A nanobody on the surface of a Bacteroidota 3'-5' exonuclease, residue by residue

The target is a 3'-5' exonuclease from Bacteroidota, an enzyme of the kind that removes nucleotides from the 3' end of nucleic acid strands. The sequence used here may be one domain of it.

Target sequence: MNIVKEISKEEIKDLPLWKFEGQITLVEKDEDWDEVIPKLWRAEILGFDTEAKPVFRKGQYNPVSLIQLATDDEVFLIRNLLCGFPGDLIRIFEDPAIIKVGAAIHDDLKDLQKLRKFKPAGFEDIGVIARENGMLQSGAKNLTAIFLKKRISKAQQTSNWEKAELTEAQMDYAATDAYLGLKVYEVFEEIGWV

The binder is a nanobody, a single antibody domain that makes contact mainly through three loops, CDR1, CDR2 and CDR3.

Starting nanobody: QVQLQESGGGLVQAGGSLRLSCAASGSTFDILVSGWYRQAPGKEREQVAGILVFGITNYADSVKGRFTISRDNDTVYLQMNSLKPEDTAVYYCAAATSVRGFRRGVYDYWGQGTQVTVSS

A model of the two together, with the target as the first chain:
């Protein structure tokens, strides 16, 4: 199997720009959980990411303000400061039978655990899997380019995730970040790395 | 939403070569798997070759070493060498938006087919 181990910035710029274009469900109210939790519980694999309002002064901290969970056909954007961080979601995060996969998720998990104590299980990192299988690059942008032949925008990465209303661009970015982890993981399954 | 158009079929003598092309148009953005299938008269459609968007390939045992699948942007090729009368069939291009179609042979889009006839 002859997989390129890295990709140049010039090669990435020639790739088509990609965003998630499926159904995005915004979770902003406690009552929304009644419909959302069953859908998450049925998933075998969820794409995972988080966002927080940027900190521009050393020593300051903002809590996680967005949790993204992606299925094959729907991405849930969970505004946890508005709808809560319920025990039912924590049970999903603690269940090793449901894979949660993202890119560079170590700090995301630590920050999420600052909201409530829980024992994460079934979390996977596409960057870690890639390095264990001989890749020279492990970042989300690089892995998306290598395995999906797409480039992604980082324009919203440092935007304000605590805004009263998220913009369409913010929702597209956040949804795409969680979805790409799922899609790259599916490639890793297909080629036998997981 | 995706249209596939095959070309390059025709009549060739045994031992000869042909190169099939498959041009994709429309919403090709999400295609992750492409492939070639063939169907001889009175037989079921069978997979010939498949290719993932990043270049990993598979082949039916009957064509290994003789056929090569490749891709360039939205065009997929099948180079067919050392052709045999048994290769006579209608050849179909296929594409999928799920990488899981690569192993399972489940494809979302199909071309109209191109005839390949290999004479003795």
């Amino acid at each position: 199997m002859n997989i390129v181990k890295e990709i140049s910035k010039e090669e990435i710029k020639d790739l088509p720009l990609w965003k998630f274009e499926g159904q995005i469900t915004l979770v902003e109210k406690d009552e929304d959980w009644d419909e959302v939790i069953p859908k998450l519980w049925r998933a075998e694999i969820l794409g995972f990411d988080t966002e927080a309002k940027p900190v521009f002064r050393k020593g300051q901290y903002n809590p996680v303000s967005l949790i993204q969970l992606a299925t094959d056909d729907e991405v849930f954007l969970i505004r946890n400061l508005l709808c809560g961080f319920p025990g039912d979601l924590i049970r999903i995060f603690e269940d090793p039978a449901i894979i949660k996969v993202g890119a560079a998720i170590h700090d995301d998990l630590k920050d999420l655990q600052k909201l409530r104590k829980f024992k994460p299980a079934g979390f996977e990192d596409i960057g870690v899997i890639a390095r264990e299988n001989g890749m020279l690059q492990s970042g989300a942008k690089n892995l998306t380019a290598i395995f999906l032949k797409k480039r992604i925008s980082k324009a919203q990465q440092t935007s304000n995730w605590e805004k009263a209303e998220l913009t369409e661009a913010q929702m597209d970015y956040a949804a795409t970040d969680a979805y790409l982890g799922l899609k790259v993981y599916e490639v890793f399954e297909e080629i036998g790395w997981v | 939403q995706v249209q596939l158009q095959e070309s390059g079929g025709g009549l060739v003598q045994a031992g000869g070569s042909l190169r099939l092309s498959c041009a994709a148009s429309g919403s090709t953005f999400d295609i992750l798997v492409s492939g070639w299938y063939r169907q001889a008269p009175g037989k079921e459609r069978e997979q010939v070759a498949g290719i993932l968007v990043f270049g990993i390939t598979n082949y039916a045992d009957s064509v290994k070493g003789r056929f090569t699948i490749s891709r360039d942007n939205d065009t997929v090729y099948l180079q067919m060498n050392s052709l045999k009368p048994e290769d006579t069939a209608v050849y179909y291009c296929a594409a999928a938006t799920s990488v899981r179609g690569f192993r399972r042979g489940v494809y979302d889009y199909w071309g109209q087919g191109t005839q390949v006839t290999v004479s003795s």

Residues are numbered sequentially along each chain as shown, not by an antibody scheme. The structures and the binding outcomes are all computed, not measured, and may be mistaken.

The site on the target joins several surfaces. M1 and I3 lie at the start of the chain, W18 to G22 form a loop, and I146 to K150 run from a helix end into a loop. Beside them, a helical stretch carries Y179, K183, E186, V187, E189, E190 and I191. The site is therefore greasy in places and strongly acidic along one edge. In the starting pose, the nanobody's F29 and L32 (CDR1) lie near P16, L148 and K150. V53, F54 and I56 (CDR2) cover M1, I3, F147, L148, K149 and V187, while V99, R100, F102 and R103 (CDR3) face the acidic helix. This design is the first reference.

The first candidate makes two swaps, F to L at position 54 and V to F at position 99. It falls far behind in the prediction, and the reference stays. In the reference, F54 fills a greasy patch of I3, F147 and V187, and V99 rests against E186, V187 and E190. The model finds no dependable placement for the candidate, so its contacts cannot be compared, nor the two swaps separated. Loss of the aromatic ring at 54 is one possible cause.

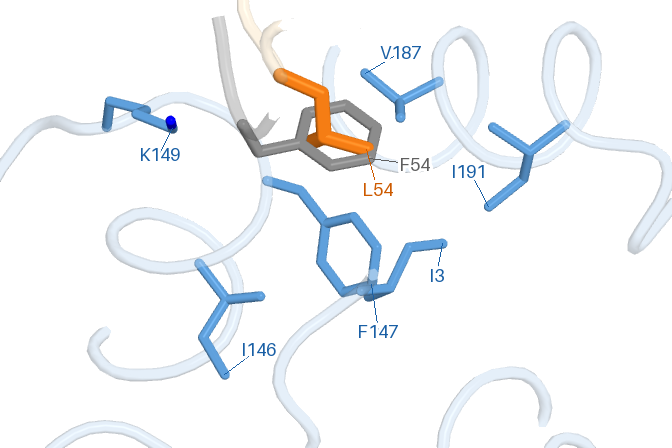
Close-up of F to L at position 54, with the old side chain in gray, the new one in orange and target residues, including I3, F147 and V187, in blue. Dashes in these pictures mark polar contacts in a single prediction; the text goes by what most predictions agree on, which may be fewer bonds.

Next comes a single swap, I to V at position 56 in CDR2. It is predicted to be beneficial, and V56 enters the reference. Both side chains touch the target's M1 and I3. Valine is slightly smaller and still greasy, which may suit this spot, though the unchanged contacts do not explain the gain.

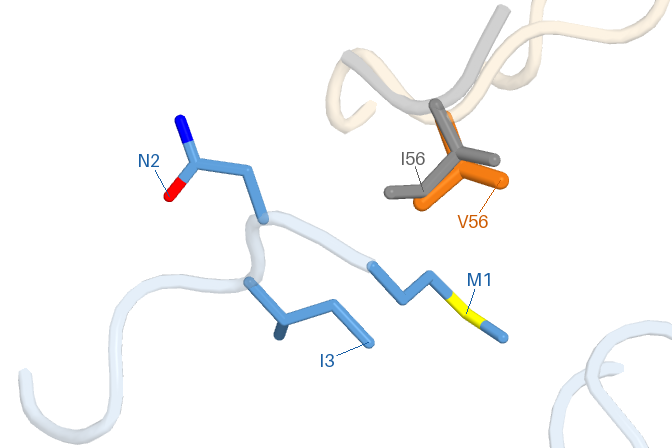
Close-up of I to V at position 56, near target residues M1 and I3.

The following candidate combines L to F at position 52, T to I at position 97 and R to S at position 100. It is predicted to weaken binding greatly, so the reference holds. There, L52 only grazes I191 and T97 has no steady partner, but R100 forms salt bridges with the target's D72, E186 and E189. Serine carries no charge to replace them, a likely part of the loss. With no reliable pose and three swaps at once, the share of each is unknown.

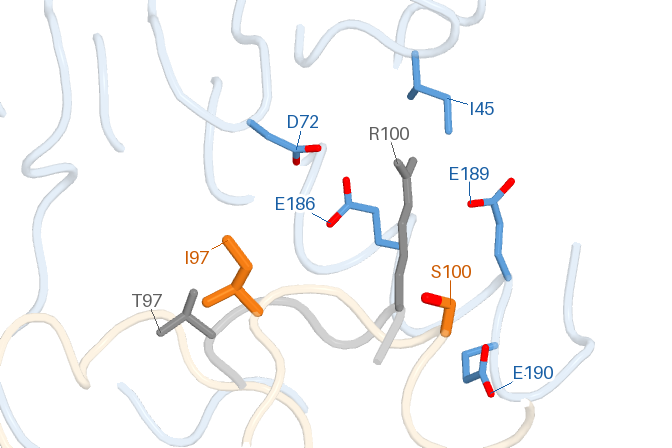
Close-up of R to S at position 100 and T to I at position 97, with target residues D72, E186 and E189.

Another triple follows: F to L at position 29, D to R at position 30 and F to N at position 102. The prediction is strongly deleterious, and none is kept. F29 lies against P16, W18 and K150 and its backbone hydrogen-bonds to K150, whereas D30 and F102 make only slight contact. The candidate's pose is too uncertain to read. An arginine at 30 would sit in a region holding K150 and K183, where like charges could repel, but that is only one of three changes.

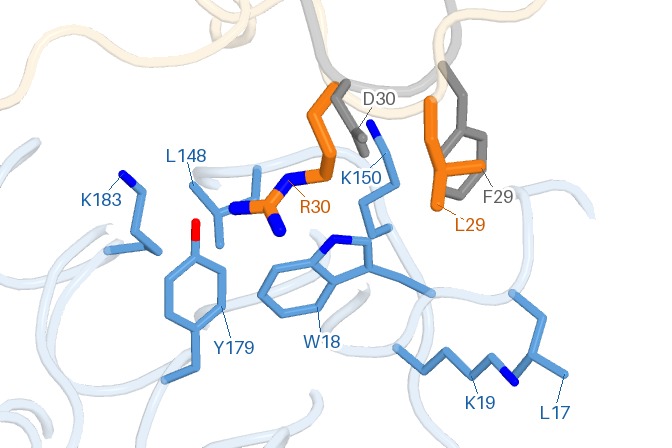
Close-up of F to L at position 29 and D to R at position 30, laid onto the earlier design's pose, near W18 and K150.

Now L becomes W at position 32, V becomes I at position 53 and V becomes L at position 56. Together they come out ahead in the prediction, and all three join the reference. L32 touched only L148; W32 reaches W18, L148, K150, Y179 and K183, and hydrogen-bonds to Y179. I53 keeps L148 but gives up K149, and L56 keeps M1 but gives up I3. F29, itself unaltered, moves from P16 and K150 toward W18, F20 and E21. The broad aromatic surface of W32 probably helps, though no single swap can claim the gain.

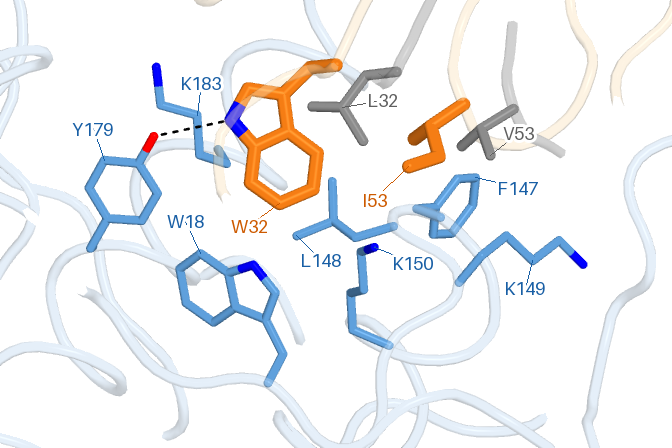
Close-up of L to W at position 32 and V to I at position 53, among W18, L148, K150, Y179 and K183.

The next set is D to W at position 30, F to Y at position 54 and T to M at position 97. It lands far behind in the prediction, leaving the reference as it was. The contacts do not show why: W30 gains F20, G22 and D73, Y54 still covers most of the greasy patch, and the backbone of M97 hydrogen-bonds to K183. On the debit side, F29 leaves F20 and R103 loses its backbone hydrogen bond to E190. Tyrosine's added hydroxyl may sit poorly among greasy neighbors, but the three swaps are not separated.

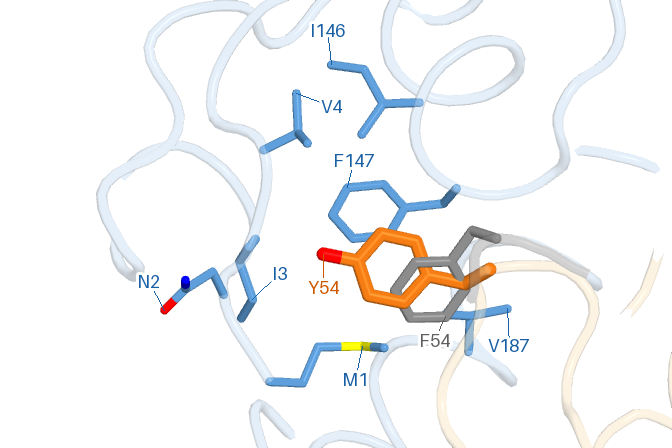
Close-up of F to Y at position 54, against M1, I3, F147 and V187.

A single swap in CDR3 comes next, R to Q at position 100. It is predicted to diminish binding severely, and R100 remains. In the current reference R100 forms salt bridges with the target's E44 and E189; Q100 only brushes E190. Glutamine is polar but uncharged, so the lost charge pairing is the likely cause. F29 also drifts back toward K150, away from W18, F20 and E21.

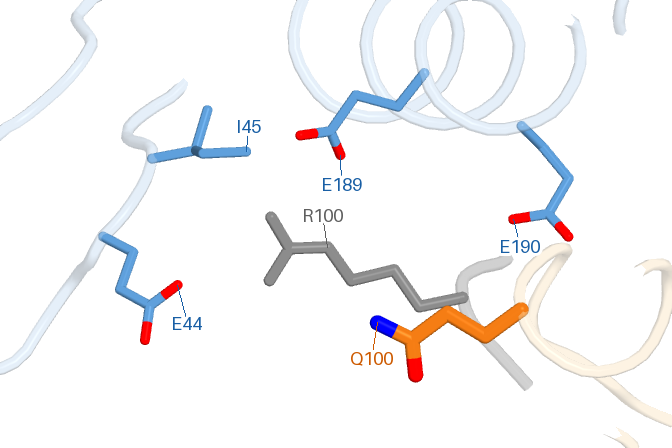
Close-up of R to Q at position 100, beside E44, E189 and E190.

Three swaps follow: G to K at position 55, L to F at position 56 and V to Y at position 99. The candidate is predicted to be far weaker, and the reference is unchanged. G55 and L56 both meet M1, and V99 sits on E186 and V187. No trustworthy pose emerges, so the contacts explain nothing here. Each swap adds bulk, which may be hard to fit.

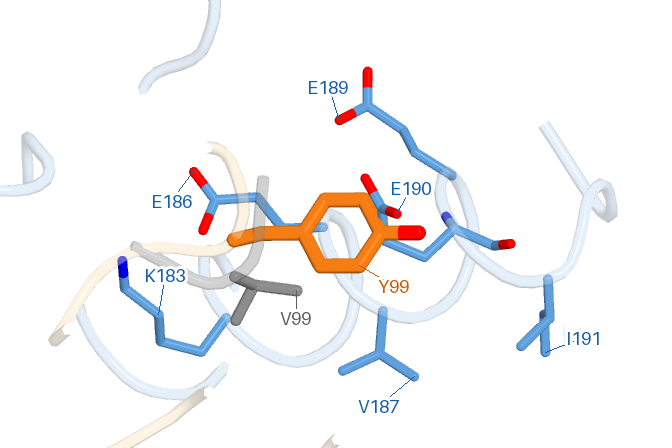
Close-up of V to Y at position 99, laid onto the earlier design's pose, near E186 and V187.

W to F at position 32 is then paired with V to Y at position 99. This pair, too, drops far behind in the prediction, and neither is adopted. F32 keeps L148 and K150 but loses W18, Y179 and K183, along with the hydrogen bond to Y179. Y99 actually gains, touching L148 and hydrogen-bonding to the backbone of F147. The smaller ring at 32 is a plausible weakness, though the pairing leaves it unproven.

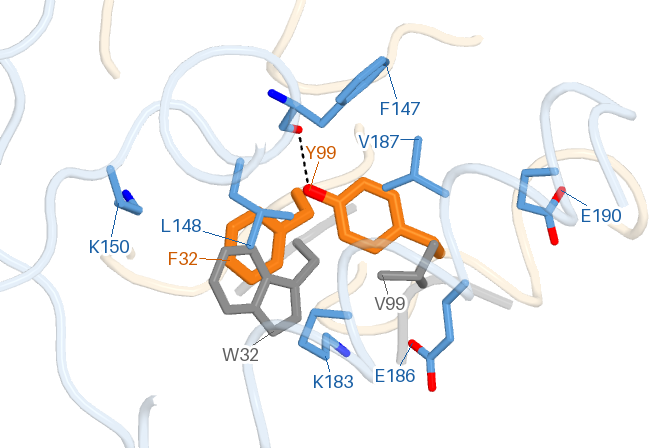
Close-up of V to Y at position 99 and W to F at position 32, with F147, L148, K150 and V187.

At position 53 in CDR2, I is swapped for Y, alone. The effect is predicted to be strongly deleterious, so I53 stays. Y53 looks busier than I53, adding K149, K150 and a hydrogen bond to K150 to the existing contact with L148. Elsewhere, R103 loses its backbone hydrogen bond to E190. A larger, more polar side chain may disturb the fit, but the local contacts alone would not foretell so large a loss.

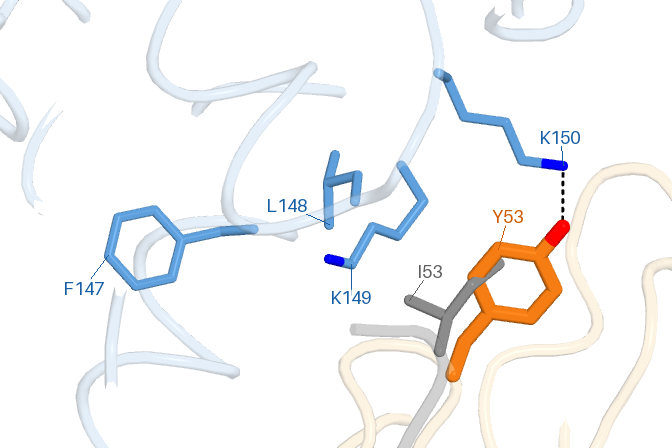
Close-up of I to Y at position 53, near L148, K149 and K150.

Position 100 returns with R to V. The candidate is predicted to weaken binding by a wide margin, and the reference keeps R100. The salt bridges with E44 and E189 vanish, and V100 barely meets E190. A greasy side chain offers these acids neither charge nor hydrogen bonds, the probable reason for the drop. F54 and L56 pick up I3 and I191, evidently without making up for it.

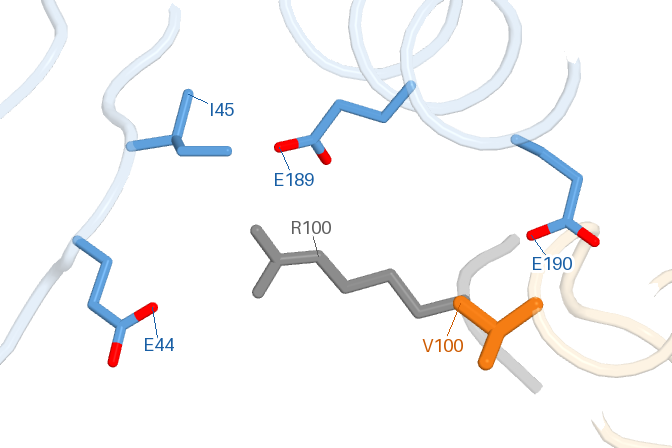
Close-up of R to V at position 100, beside E44, E189 and E190.

In CDR1, F is swapped for W at position 29. This is predicted to strengthen binding, and W29 becomes part of the reference. The backbone hydrogen bond to W18 remains, as does the packing on F20, E21 and G22. The side chain gives up W18 but gains Y179. Because this swap stands alone, the predicted gain belongs to it; the larger aromatic surface is a reasonable explanation.

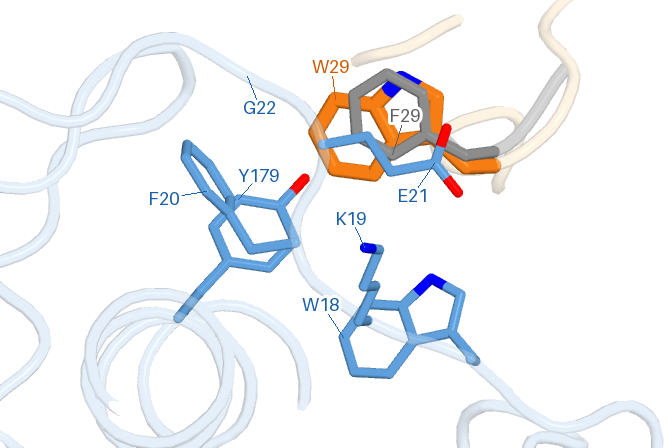
Close-up of F to W at position 29, among W18, F20, E21, G22 and Y179.

T to Y at position 97 in CDR3 is tested by itself. It comes out behind in the prediction, plainly though not drastically, and T97 is retained. T97 scarcely meets K183, while Y97 lies on D72 and its backbone hydrogen-bonds to K183. S98 gains a hydrogen bond to D72 as well. Against that, L52 loses E190 and F54 loses I191, so the bulky ring may cost contact elsewhere.

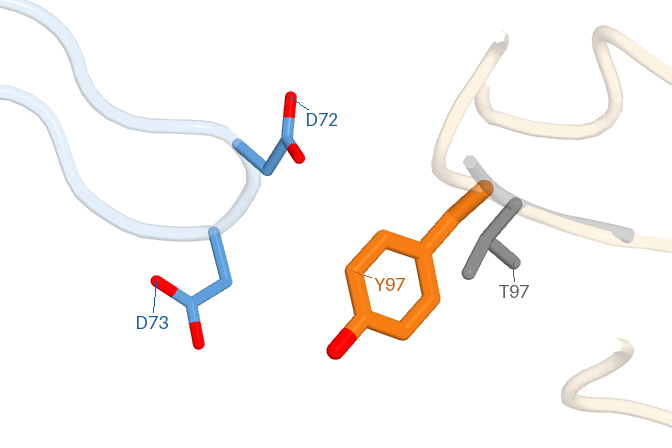
Close-up of T to Y at position 97, near D72 and D73.

The same threonine is then exchanged for aspartate, T to D at position 97. The prediction turns sharply against it, and T97 stays once more. The model gives no settled pose, so there are no contacts to account for the result. The swap adds a negative charge to a loop that faces many acids, which may be unfavorable.

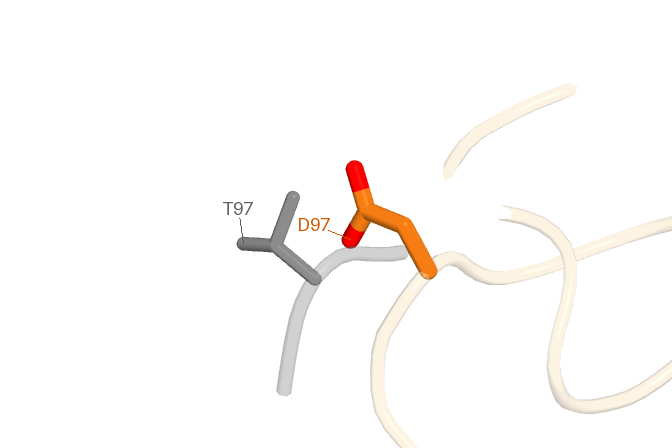
Close-up of T to D at position 97, with no target residue close enough to be drawn.

A mixed candidate carries D to N at position 30, L to V at position 56 and F to R at position 102. It is predicted to be deleterious, to a moderate degree, and the reference stands. N30 grazes Y179 just as D30 did, and V56 still touches M1. R102 gains a salt bridge with E190, but R103 loses its backbone hydrogen bond to the same residue. The new charge may compete for a partner already in use; the blame cannot be divided.

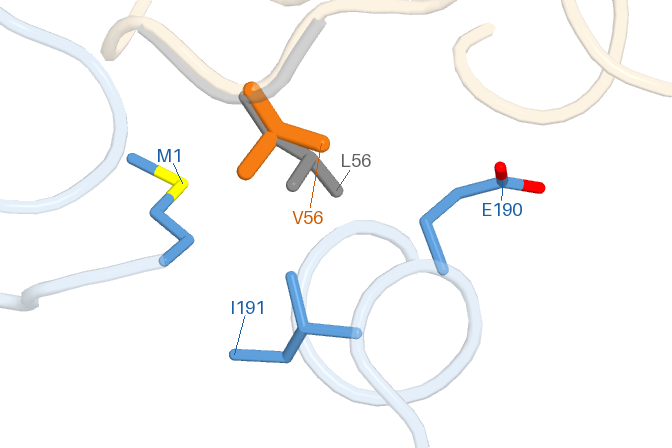
Close-up of L to V at position 56, near M1, E190 and I191.

Position 56 is next changed alone, L to S. Binding is predicted to suffer badly, and L56 is kept. S56 still touches M1, but a small polar side chain offers it little greasy surface, a likely weakness. Further away, L52 loses E190, and R103 loses both its hydrogen bonds to E190.

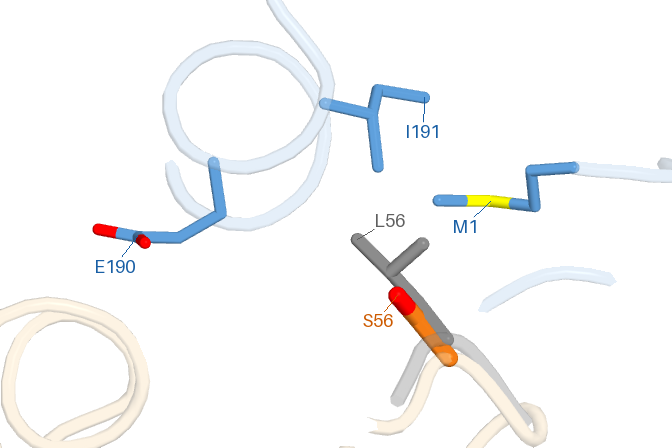
Close-up of L to S at position 56, near M1, E190 and I191.

Two CDR3 swaps are then made together, R to H at position 100 and R to S at position 103. The pair is predicted to boost binding, and both enter the reference. R100's salt bridges with E44 and E189 give way to H100 packing on E186, E189 and E190, with hydrogen bonds to the last two. S103 keeps the backbone hydrogen bond to E190 and adds one from its side chain. W32 loses its hydrogen bond to Y179. Compact polar groups may suit this acidic edge, but the two effects are not separated.

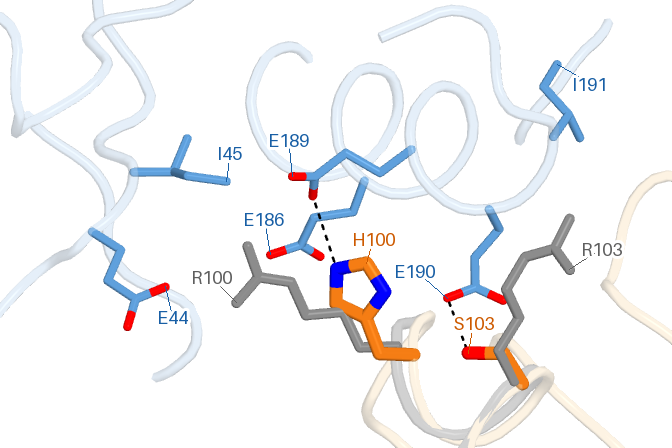
Close-up of R to H at position 100 and R to S at position 103, facing E186, E189 and E190.

The last candidate joins L to N at position 56 with S to I at position 103. It falls far behind in the prediction, and the reference is left intact. N56 still meets M1, but I103 only packs on E190, without either hydrogen bond that S103 made. A polar residue by M1 and a greasy one by an acid both look mismatched, though their shares are unknown.

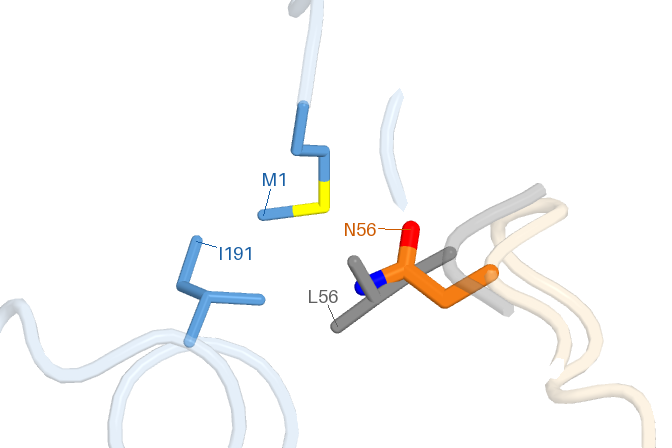
Close-up of L to N at position 56, near M1 and I191.

The overall best is therefore the reference with H100 and S103. It is predicted to bind far better than the starting nanobody, from which it differs by W29, W32, I53, L56, H100 and S103.

Final nanobody: QVQLQESGGGLVQAGGSLRLSCAASGSTWDIWVSGWYRQAPGKEREQVAGILIFGLTNYADSVKGRFTISRDNDTVYLQMNSLKPEDTAVYYCAAATSVHGFSRGVYDYWGQGTQVTVSS

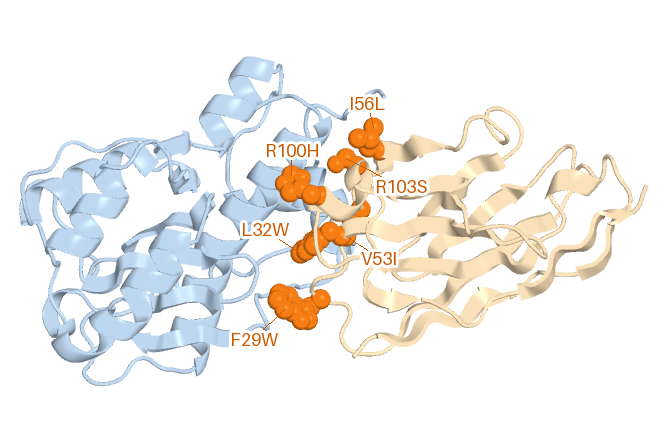
The whole final complex, target in pale blue and nanobody in pale orange, with the side chains that differ from the start as orange spheres.

What does this target want from a binder? The predictions favor large aromatics in CDR1. Tryptophan at 29 is supported on its own, against F20, E21, G22 and Y179; tryptophan at 32, beside W18, L148, K150 and K183, is supported only in combination. In CDR2 they favor greasy side chains: isoleucine at 53 over tyrosine, phenylalanine at 54 on the patch around F147 and V187, and leucine at 56 against M1. Serine at 56 fares badly alone, while the case against leucine or tyrosine at 54 rests on combined swaps.

In CDR3, position 100 needs a side chain that can engage the acids E186, E189 and E190. Arginine does so by charge and histidine by hydrogen bonds and packing, while glutamine and valine lose that hold. Serine at 103 suits E190 in the best design, though it arrived with H100. Valine at 99 is best left alone, since larger rings appear only in losing combinations, and threonine at 97 is favored over tyrosine and, more strongly, aspartate. The broader caution is that added contacts do not guarantee a better prediction, as tyrosine at 53 shows.